Engineer: How does a small helical protein grip a surface where hydrophobic side chains lie among acidic ones, with a basic patch to one side? The target is the TnpV protein from Bacillota, and the design is a 75-residue minibinder.

Target sequence: MKIKYHKVGDYYYPNLEINKDKVHLSKYGRMKLIFMKEYQKGLYFKLLSTNELNNYLQTIDVEASELYDQLLVDFKKKRNITGNMKEKNQMLWIQEMNNVEICIDELIKNEVIYA

Starting binder: MNDFEEEKRRFPLPGRLPRLIRALRIIRRRLANADGSGDSPEIERLEPEARKLRRAIRAAAKEMVDAHEERRRSQ

Co-folded model of the target and the binder:
Amino acid sequence: MKIKYHKVGDYYYPNLEINKDKVHLSKYGRMKLIFMKEYQKGLYFKLLSTNELNNYLQTIDVEASELYDQLLVDFKKKRNITGNMKEKNQMLWIQEMNNVEICIDELIKNEVIYA
Amino acid sequence: MNDFEEEKRRFPLPGRLPRLIRALRIIRRRLANADGSGDSPEIERLEPEARKLRRAIRAAAKEMVDAHEERRRSQ
Repeated sequence: MKIKYHKVGDYYYPNLEINKDKVHLSKYGRMKLIFMKEYQKGLYFKLLSTNELNNYLQTIDVEASELYDQLLVDFKKKRNITGNMKEKNQMLWIQEMNNVEICIDELIKNEVIYA
Repeated sequence: MNDFEEEKRRFPLPGRLPRLIRALRIIRRRLANADGSGDSPEIERLEPEARKLRRAIRAAAKEMVDAHEERRRSQ
């Protein structure tokens, strides 16, 4: 096995852990991991020591994504964001979708991540 | 102990809406298993539960959005 390095900004980091324990997480799984390391250290180390951390984070990630999909439907209805809007004024559609994304992120953080 | 209680004990869950989503995921897995094994009584038992959970999830999500939008209007 060769030790590889990757560059982040001006610094190089070893890739040893990435090839063995790397799990692909969406934004919400990464948010939960960061929150656990800082505010839920007991749960974090318990799940890490039992090799359940990656499965837990993937479960959180899937549940948050399903919640995101449901919230998006409801926000688009409430704010009248439509495919017609996208065709007629793509810049406005992008702005409205980004505003909704911020709202959804806040709700998911409070319901799933920071709980 | 049922599947929901077992899952809750193994992995602590945040608020109510994520718990409903997890419960539905558990029921969907059991429905897939029952369909694969031809267990028609199990399917008949579980499908109403799945429909009930889907309705509860949709209602709770709508309530969250409505409350959020009301706060935005009254800020």

Analyst: Every structure and binding outcome here is a computed estimate, untested by experiment. The binder starts with two helices against the site. On helix 2, Leu17, Pro18 and Ile21 cover the region around target Leu67 and Val112, while Arg25 and Arg28 pair with target Glu63 and Glu66. On helix 3, Val65, His68 and Glu69 surround target Phe75, and Asp66 and Glu69 form salt bridges with target Lys78 and Arg79.

Engineer: Call the best design so far the parent. The first step puts A61P and K62N into helix 3. How does it compare?

Analyst: It is predicted to bind far worse. Binder Ala61 rests against target Gln70 in the parent, and Lys62 grazes target Asp74, but the variant has no reliable placement. Proline lacks the backbone NH that a helix needs and may distort this one, though its effect cannot be separated from that of K62N.

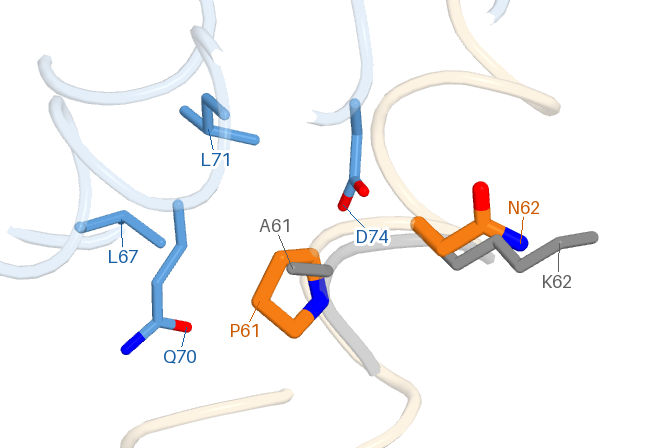
A61P and K62N near target Gln70 and Asp74, with old side chains gray, new ones orange and target residues blue. Here and below, any dashes link polar atoms that lie close in one sampled model; the text follows the consensus of the predictions, so the two can differ.

Engineer: What about I21F in helix 2 with E69A in helix 3?

Analyst: That pair is computed to be strongly unfavorable. Binder Ile21 nestles among target Glu63, Glu66 and Leu67, while Glu69 lies along target Phe75 and Lys78 and pairs with Arg79. Alanine cannot make that salt bridge, which is a plausible cost. The variant's position is too uncertain to show how phenylalanine fits.

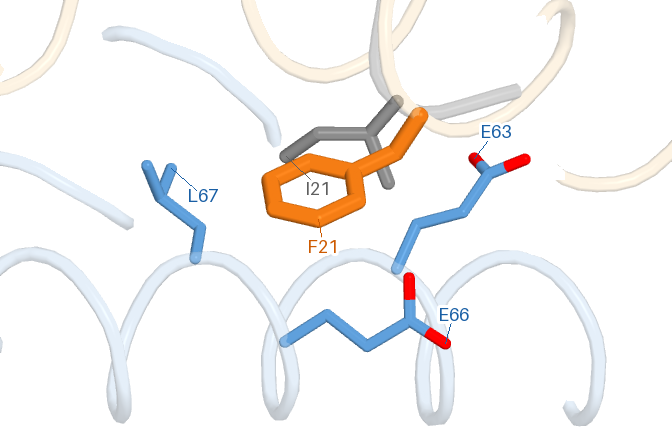
I21F overlaid on the parent's pose, beside target Glu63, Glu66 and Leu67.

Engineer: Next come L17G in helix 2 and A61V in helix 3.

Analyst: Predicted binding is essentially unchanged, so the parent stays. Glycine gives up the leucine's contact with target Leu67, whereas valine extends position 61's reach from target Gln70 to Leu71 and Asp74. The backbone of binder Gly15 also gains a hydrogen bond to target Glu111. Gains and losses may simply cancel.

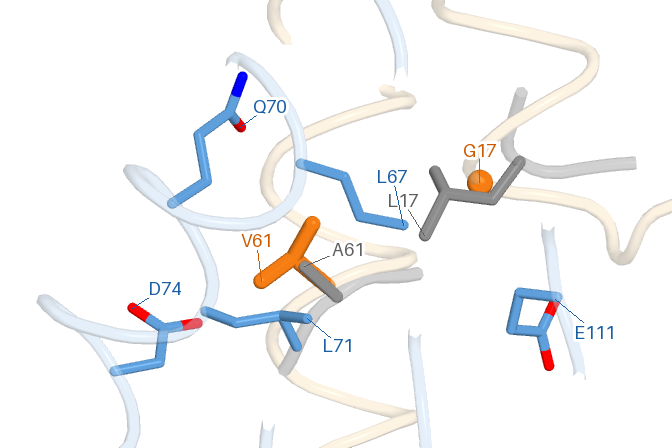
A61V and L17G with target Leu67, Gln70, Leu71, Asp74 and Glu111.

Engineer: And D66S with E69Q, about a turn apart on helix 3?

Analyst: This variant is predicted to bind worse. The parent's acids pair with target Lys78 and Arg79, whereas serine and glutamine can hydrogen-bond but carry no charge. Lost attraction to the basic patch is a reasonable inference, although there is no dependable structure to confirm it.

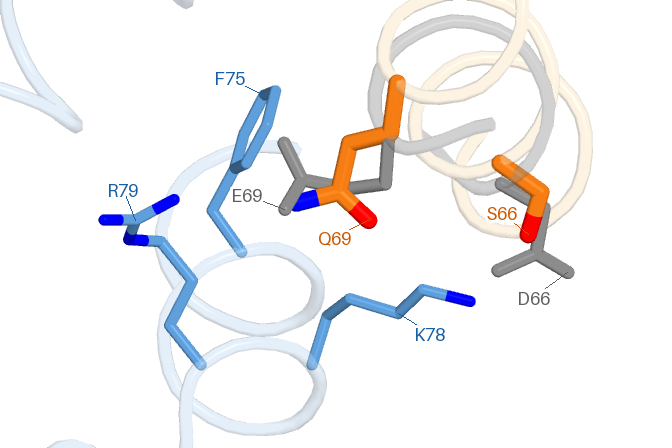
E69Q and D66S with target Phe75, Lys78 and Arg79.

Engineer: How do V65H and D66W fare on the same helix?

Analyst: They are computed to be highly unfavorable, and the binding geometry becomes uncertain. Binder Val65 fits against target Asp74 and Phe75, next to the bridge from Asp66 to target Lys78. Two rings could crowd this stretch, and tryptophan also removes the negative charge.

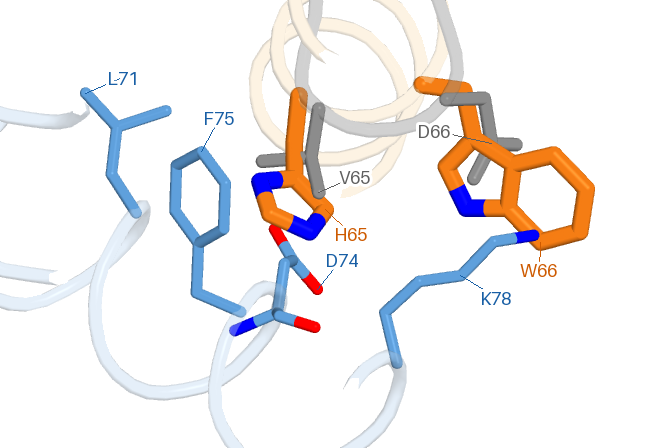
V65H and D66W superimposed on the parent's pose, near target Asp74, Phe75 and Lys78.

Engineer: What happens with P14A and G15A, in the loop before helix 2?

Analyst: Binding is predicted to be worse. Both original residues only brush target Glu111, with Pro14 also near target Ala115, so direct contacts explain little. The variant cannot be placed with confidence. Proline and glycine have unusual backbone preferences, and replacing them together might reshape the loop.

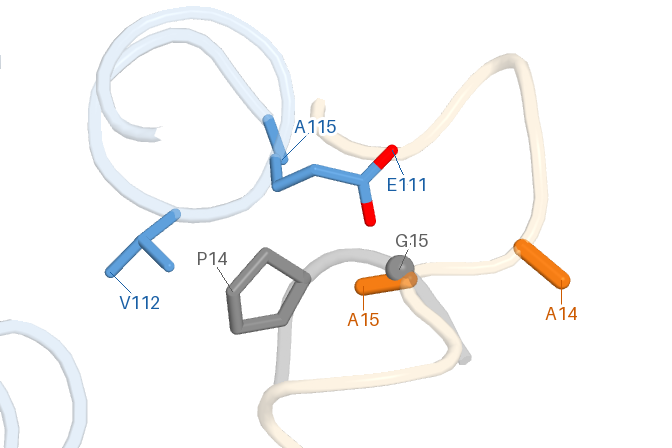
P14A and G15A overlaid on the parent's pose, near target Glu111, Val112 and Ala115.

Engineer: Suppose I21N in helix 2 comes with D66A and E69K in helix 3.

Analyst: The combination is predicted to bind much worse, with no clear docking arrangement. Asparagine puts a polar amide where isoleucine meets target Leu67. The acids facing target Lys78 and Arg79 disappear, and the new lysine could be repelled there. Any of these may contribute.

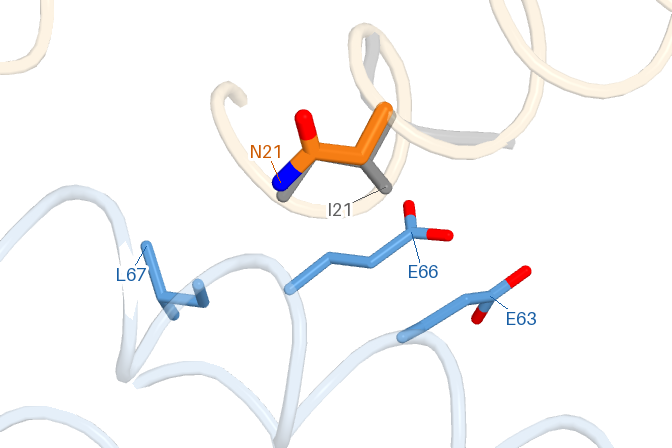
I21N placed on the parent's pose, among target Glu63, Glu66 and Leu67.

Engineer: What does D66E do together with E69Q?

Analyst: This step is computed to be very unfavorable. Position 66 stays acidic but lengthens, while position 69 loses the charge that pairs with target Arg79. No trustworthy pose shows whether the bridge to target Lys78 survives. An acid at 66 is apparently not enough, and every variant so far that replaces binder Glu69 loses ground.

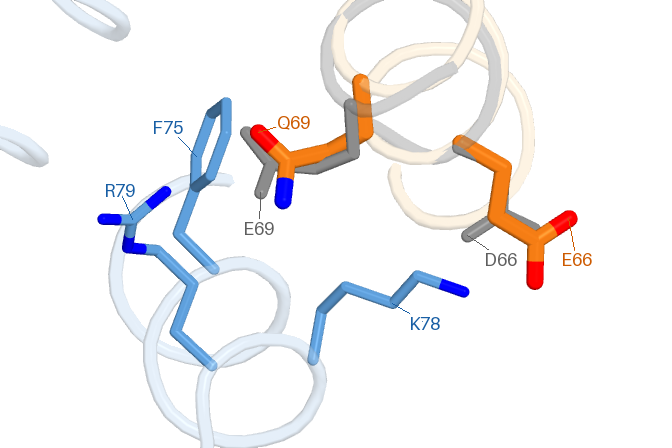
E69Q and D66E beside target Phe75, Lys78 and Arg79.

Engineer: Then comes G15A in the loop, with R25F in helix 2.

Analyst: It is predicted to bind better and becomes the parent. Binder Arg25 lies against target Val62 and Glu66 and bridges to Glu63. Its replacement, Phe25, meets target Asn55, Tyr56 and Thr59 in a shifted pose. Binder Ile21 now reaches target Val112, Leu24 reaches target Glu63 and Arg29 reaches target Glu52, while Ala61 leaves target Gln70. Ala15 makes no lasting contact, so the ring settling on an uncharged surface is the likelier cause, though neither substitution is isolated.

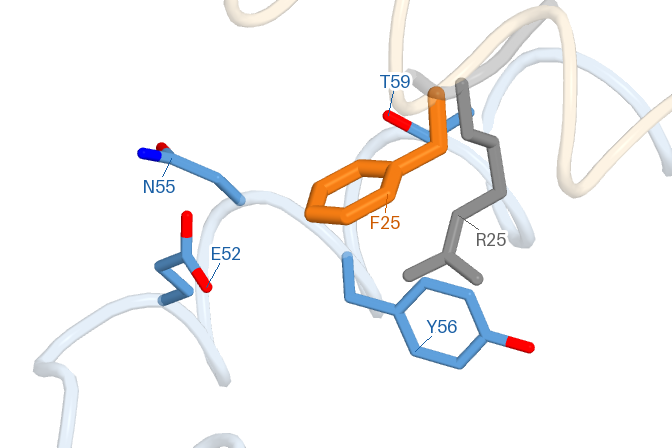
R25F with target Glu52, Asn55, Tyr56 and Thr59, the old binder superimposed on the new pose.

Engineer: From there, what about A15E in the loop and R54M in helix 3?

Analyst: The pair is computed to be unfavorable. In this parent, binder Arg54 forms salt bridges with target Glu63 and Glu66. Methionine instead leans on target Tyr11, and the binder moves. Position 15 has no persistent contact either way, which points toward the lost charge pairing as the cost.

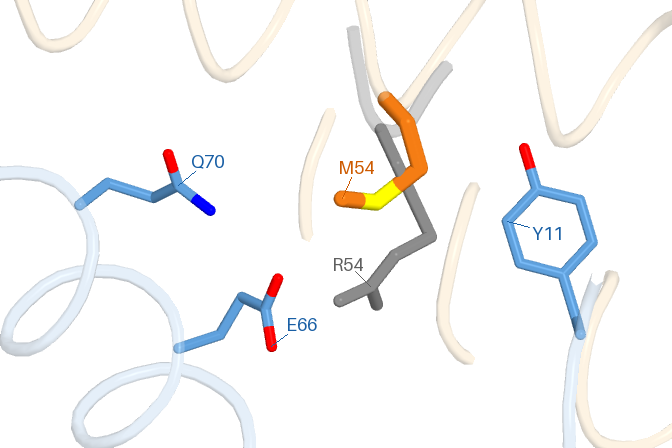
R54M with target Tyr11, Glu66 and Gln70, the old binder overlaid on the new pose.

Engineer: And P14K in the loop with N33R in helix 2?

Analyst: These are computed to be favorable, and both carry forward. Lys14 touches target Glu111 more lightly than proline does, and Arg33 just reaches target Glu52, where asparagine has no steady partner. Binder Ile57 gains target Leu67, but Arg54 loses its bridge to target Glu66 and some helix 3 packing goes. The contacts offer no clear explanation, although added positive charge near target acids may help.

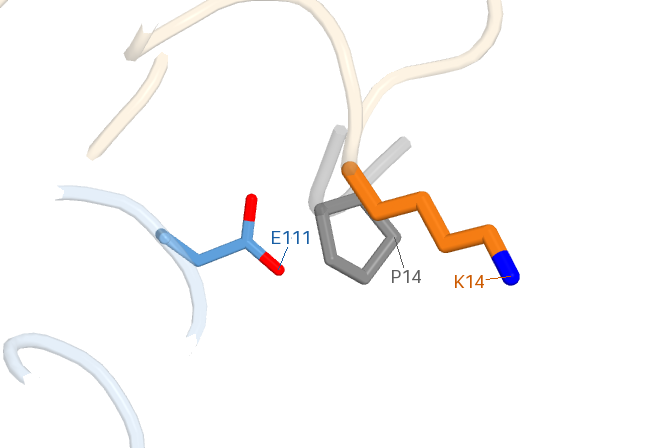
P14K beside target Glu111.

Engineer: How does L17G in helix 2 do when paired with D66E in helix 3?

Analyst: The variant is predicted to bind far worse. Glycine keeps only a trace of the leucine's contact with target Glu111, while Glu66 on the binder preserves the bridge to target Lys78. Binder Arg28 and Arg54 lose contact with the target strands at Val8, Tyr13 and Tyr11, despite gains along helix 3. L17G is tolerated alongside A61V in the starting design, so the partner substitution or the changed pose may matter.

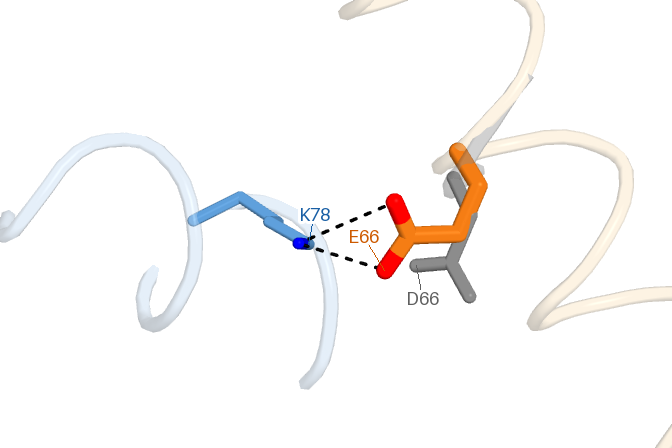
D66E beside target Lys78.

Engineer: Next are R58H and R72L, both in helix 3.

Analyst: Together they are computed to be strongly unfavorable. Binder Arg58 has a salt bridge to target Glu66 and a backbone hydrogen bond with target Gln70, whereas histidine only skims Gln70. Leu72 removes a positive charge near target Arg79 but also most of the contact there. The pose changes, and binder Phe25 and Arg29 leave target Glu52. Any relief from repulsion seems to be outweighed.

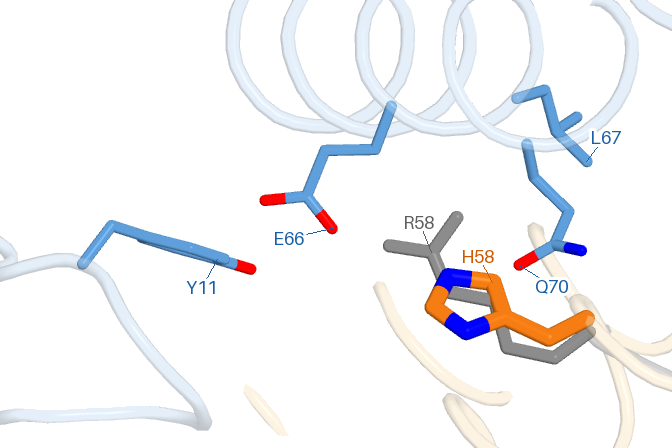
R58H with target Tyr11, Glu66, Leu67 and Gln70.

Engineer: What of R33K in helix 2 and E69D in helix 3?

Analyst: Predicted binding is much worse, even with both charges preserved. Lys33 loses the light touch on target Glu52. Asp69 still bridges to target Arg79 and meets Phe75, but no longer lies along Lys78 and Arg79. As the binder shifts, Val65 leaves target Asp74 and His68 leaves target Phe75. Glutamate's extra methylene may matter here, although R33K could share the blame.

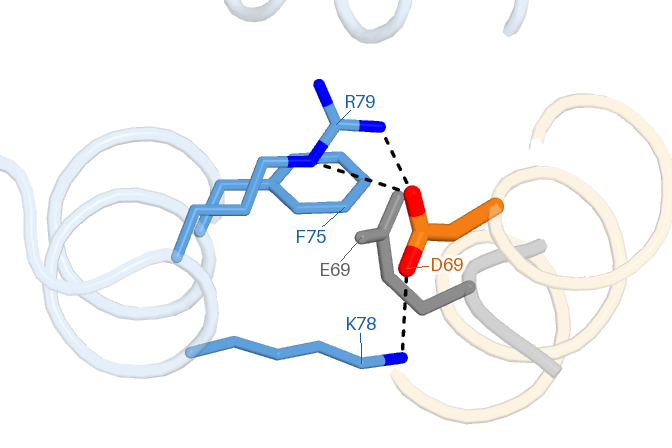
E69D with target Phe75, Lys78 and Arg79.

Engineer: Now take P18S and I21Y in helix 2, plus H68M in helix 3.

Analyst: This design is predicted to bind better and takes over as parent. Ser18 gives up proline's contact with target Ala115 but adds a backbone hydrogen bond with target Glu111. Tyr21 spans target Leu67 and Val112, where isoleucine reaches only Val112. Met68 meets target Leu107 in place of histidine's Phe75 and Cys103. In the adjusted pose, binder Phe25 trades target Glu52 and Tyr56 for Ile60, Glu63 and Val112. Better hydrophobic coverage is a plausible reason, with credit belonging to the set.

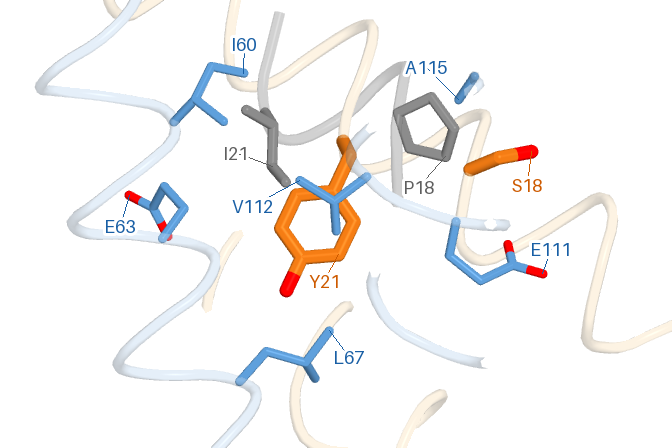
I21Y and P18S with target Ile60, Leu67, Glu111 and Val112.

Engineer: What follows from L17F in helix 2 and V65T in helix 3?

Analyst: The step is computed to be very unfavorable. Phe17 still meets target Glu111, but neighboring Ser18 loses its hold on that residue, and binder Phe25 slips off target Ile60. Thr65 keeps target Phe75 while exchanging Asp74 for Lys78. The larger ring may displace Ser18, or threonine's hydroxyl may suit the aromatic surface less than valine's methyl does.

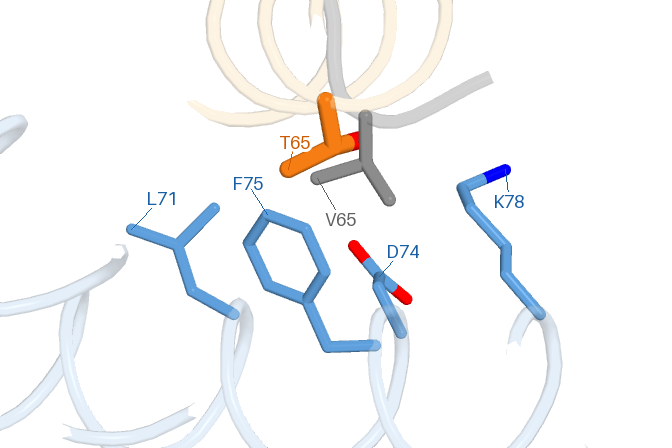
V65T with target Leu71, Asp74, Phe75 and Lys78.

Engineer: Consider K14L in the loop, S18P in helix 2 and M64I in helix 3.

Analyst: That variant is predicted to bind far worse, and its placement is unresolved. In the parent, Lys14 and Ser18 engage target Glu111, and Met64 rests on target Leu107. Leucine removes a complementary charge, proline may disrupt the hydrogen bond, and isoleucine branches close to the backbone. Earlier parents accommodate Pro18, so proline alone is not an obvious explanation.

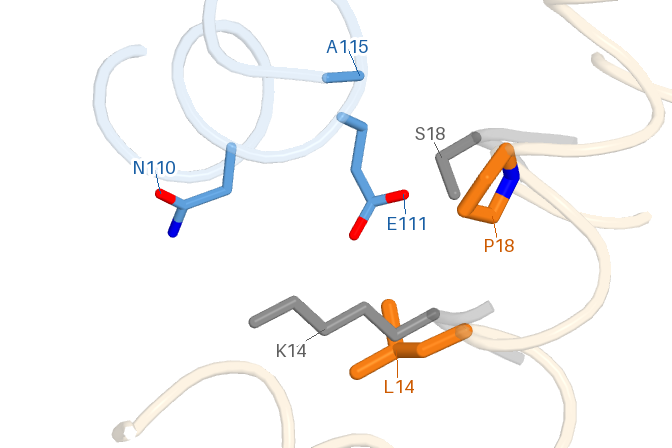
S18P and K14L overlaid on the parent's pose, near target Asn110, Glu111 and Ala115.

Engineer: How about A32Y in helix 2 with R54K in helix 3?

Analyst: The pair is computed to be favorable and is kept. Alanine scarcely reaches target Asn55, while Tyr32 lies against both Asn55 and Glu52, and binder Arg33 also closes on that glutamate. Lys54 gives up arginine's hydrogen bond and packing with target Tyr11 but retains the bridges to target Glu63 and Glu66. The tyrosine may add useful surface while lysine supplies the charge that methionine lacks.

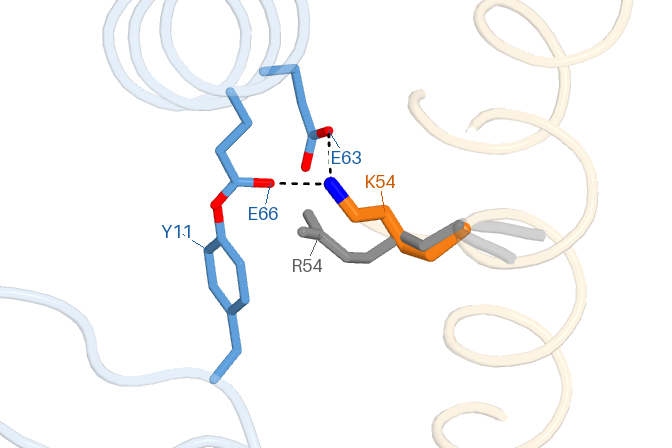
R54K with target Tyr11, Glu63 and Glu66.

Engineer: And R28S in helix 2, with R58N and K62N in helix 3?

Analyst: Binding is predicted to be much worse, with no convincing arrangement of the complex. Binder Arg28 lies across target Tyr11 and Thr59 and pairs with Glu63. Arg58 holds target Gln70, and Lys62 lightly touches target Gln70 and Asp74. Short, neutral replacements probably sacrifice both reach and attraction to this acidic face.

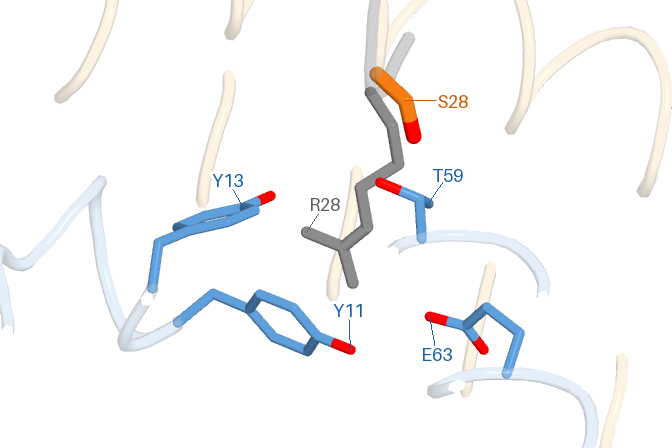
R28S superimposed on the parent's pose, near target Tyr11, Tyr13, Thr59 and Glu63.

Engineer: Which design is best overall?

Analyst: The one carrying P14K, G15A, P18S, I21Y, R25F, A32Y, N33R, R54K and H68M. It is predicted to bind far better than the start, and its interface is modeled with confidence.

Final binder: MNDFEEEKRRFPLKARLSRLYRALFIIRRRLYRADGSGDSPEIERLEPEARKLKRAIRAAAKEMVDAMEERRRSQ

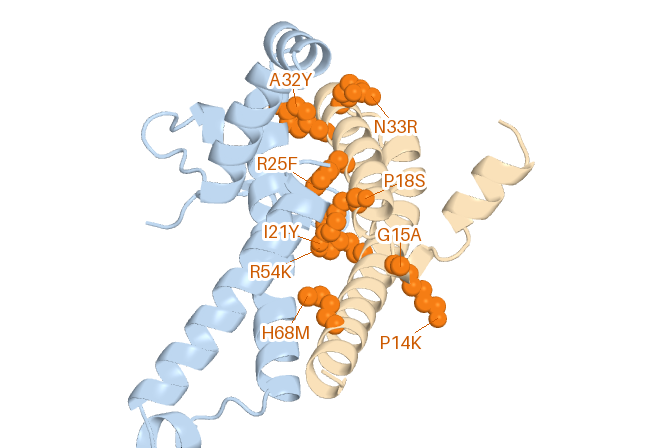
The whole final complex, with the target pale blue, the binder pale orange and side chains that differ from the start as orange spheres.

Engineer: So what does this target want from a binder?

Analyst: The predictions favor aromatic side chains along helix 2: Tyr21 over target Leu67 and Val112, Phe25 against target Thr59, Ile60 and Val112, and Tyr32 beside target Glu52 and Asn55. They also favor long, basic residues facing the acids, with binder Arg28 and Lys54 at target Glu63, and Arg29 and Arg33 at target Glu52. Binder Ser18 and Arg58 add backbone hydrogen bonds with target Glu111 and Gln70.

Further along helix 3, the preferred pattern is nonpolar Val65 and Met68 against target Phe75, with acidic Asp66 and Glu69 facing target Lys78 and Arg79. The predictions discourage neutralizing those acids or changing their length, removing the positive charges at binder positions 28, 54 and 58, making position 65 polar, and putting proline inside helix 3. Because every substitution comes with others, these preferences are firmer as a pattern than at any single position.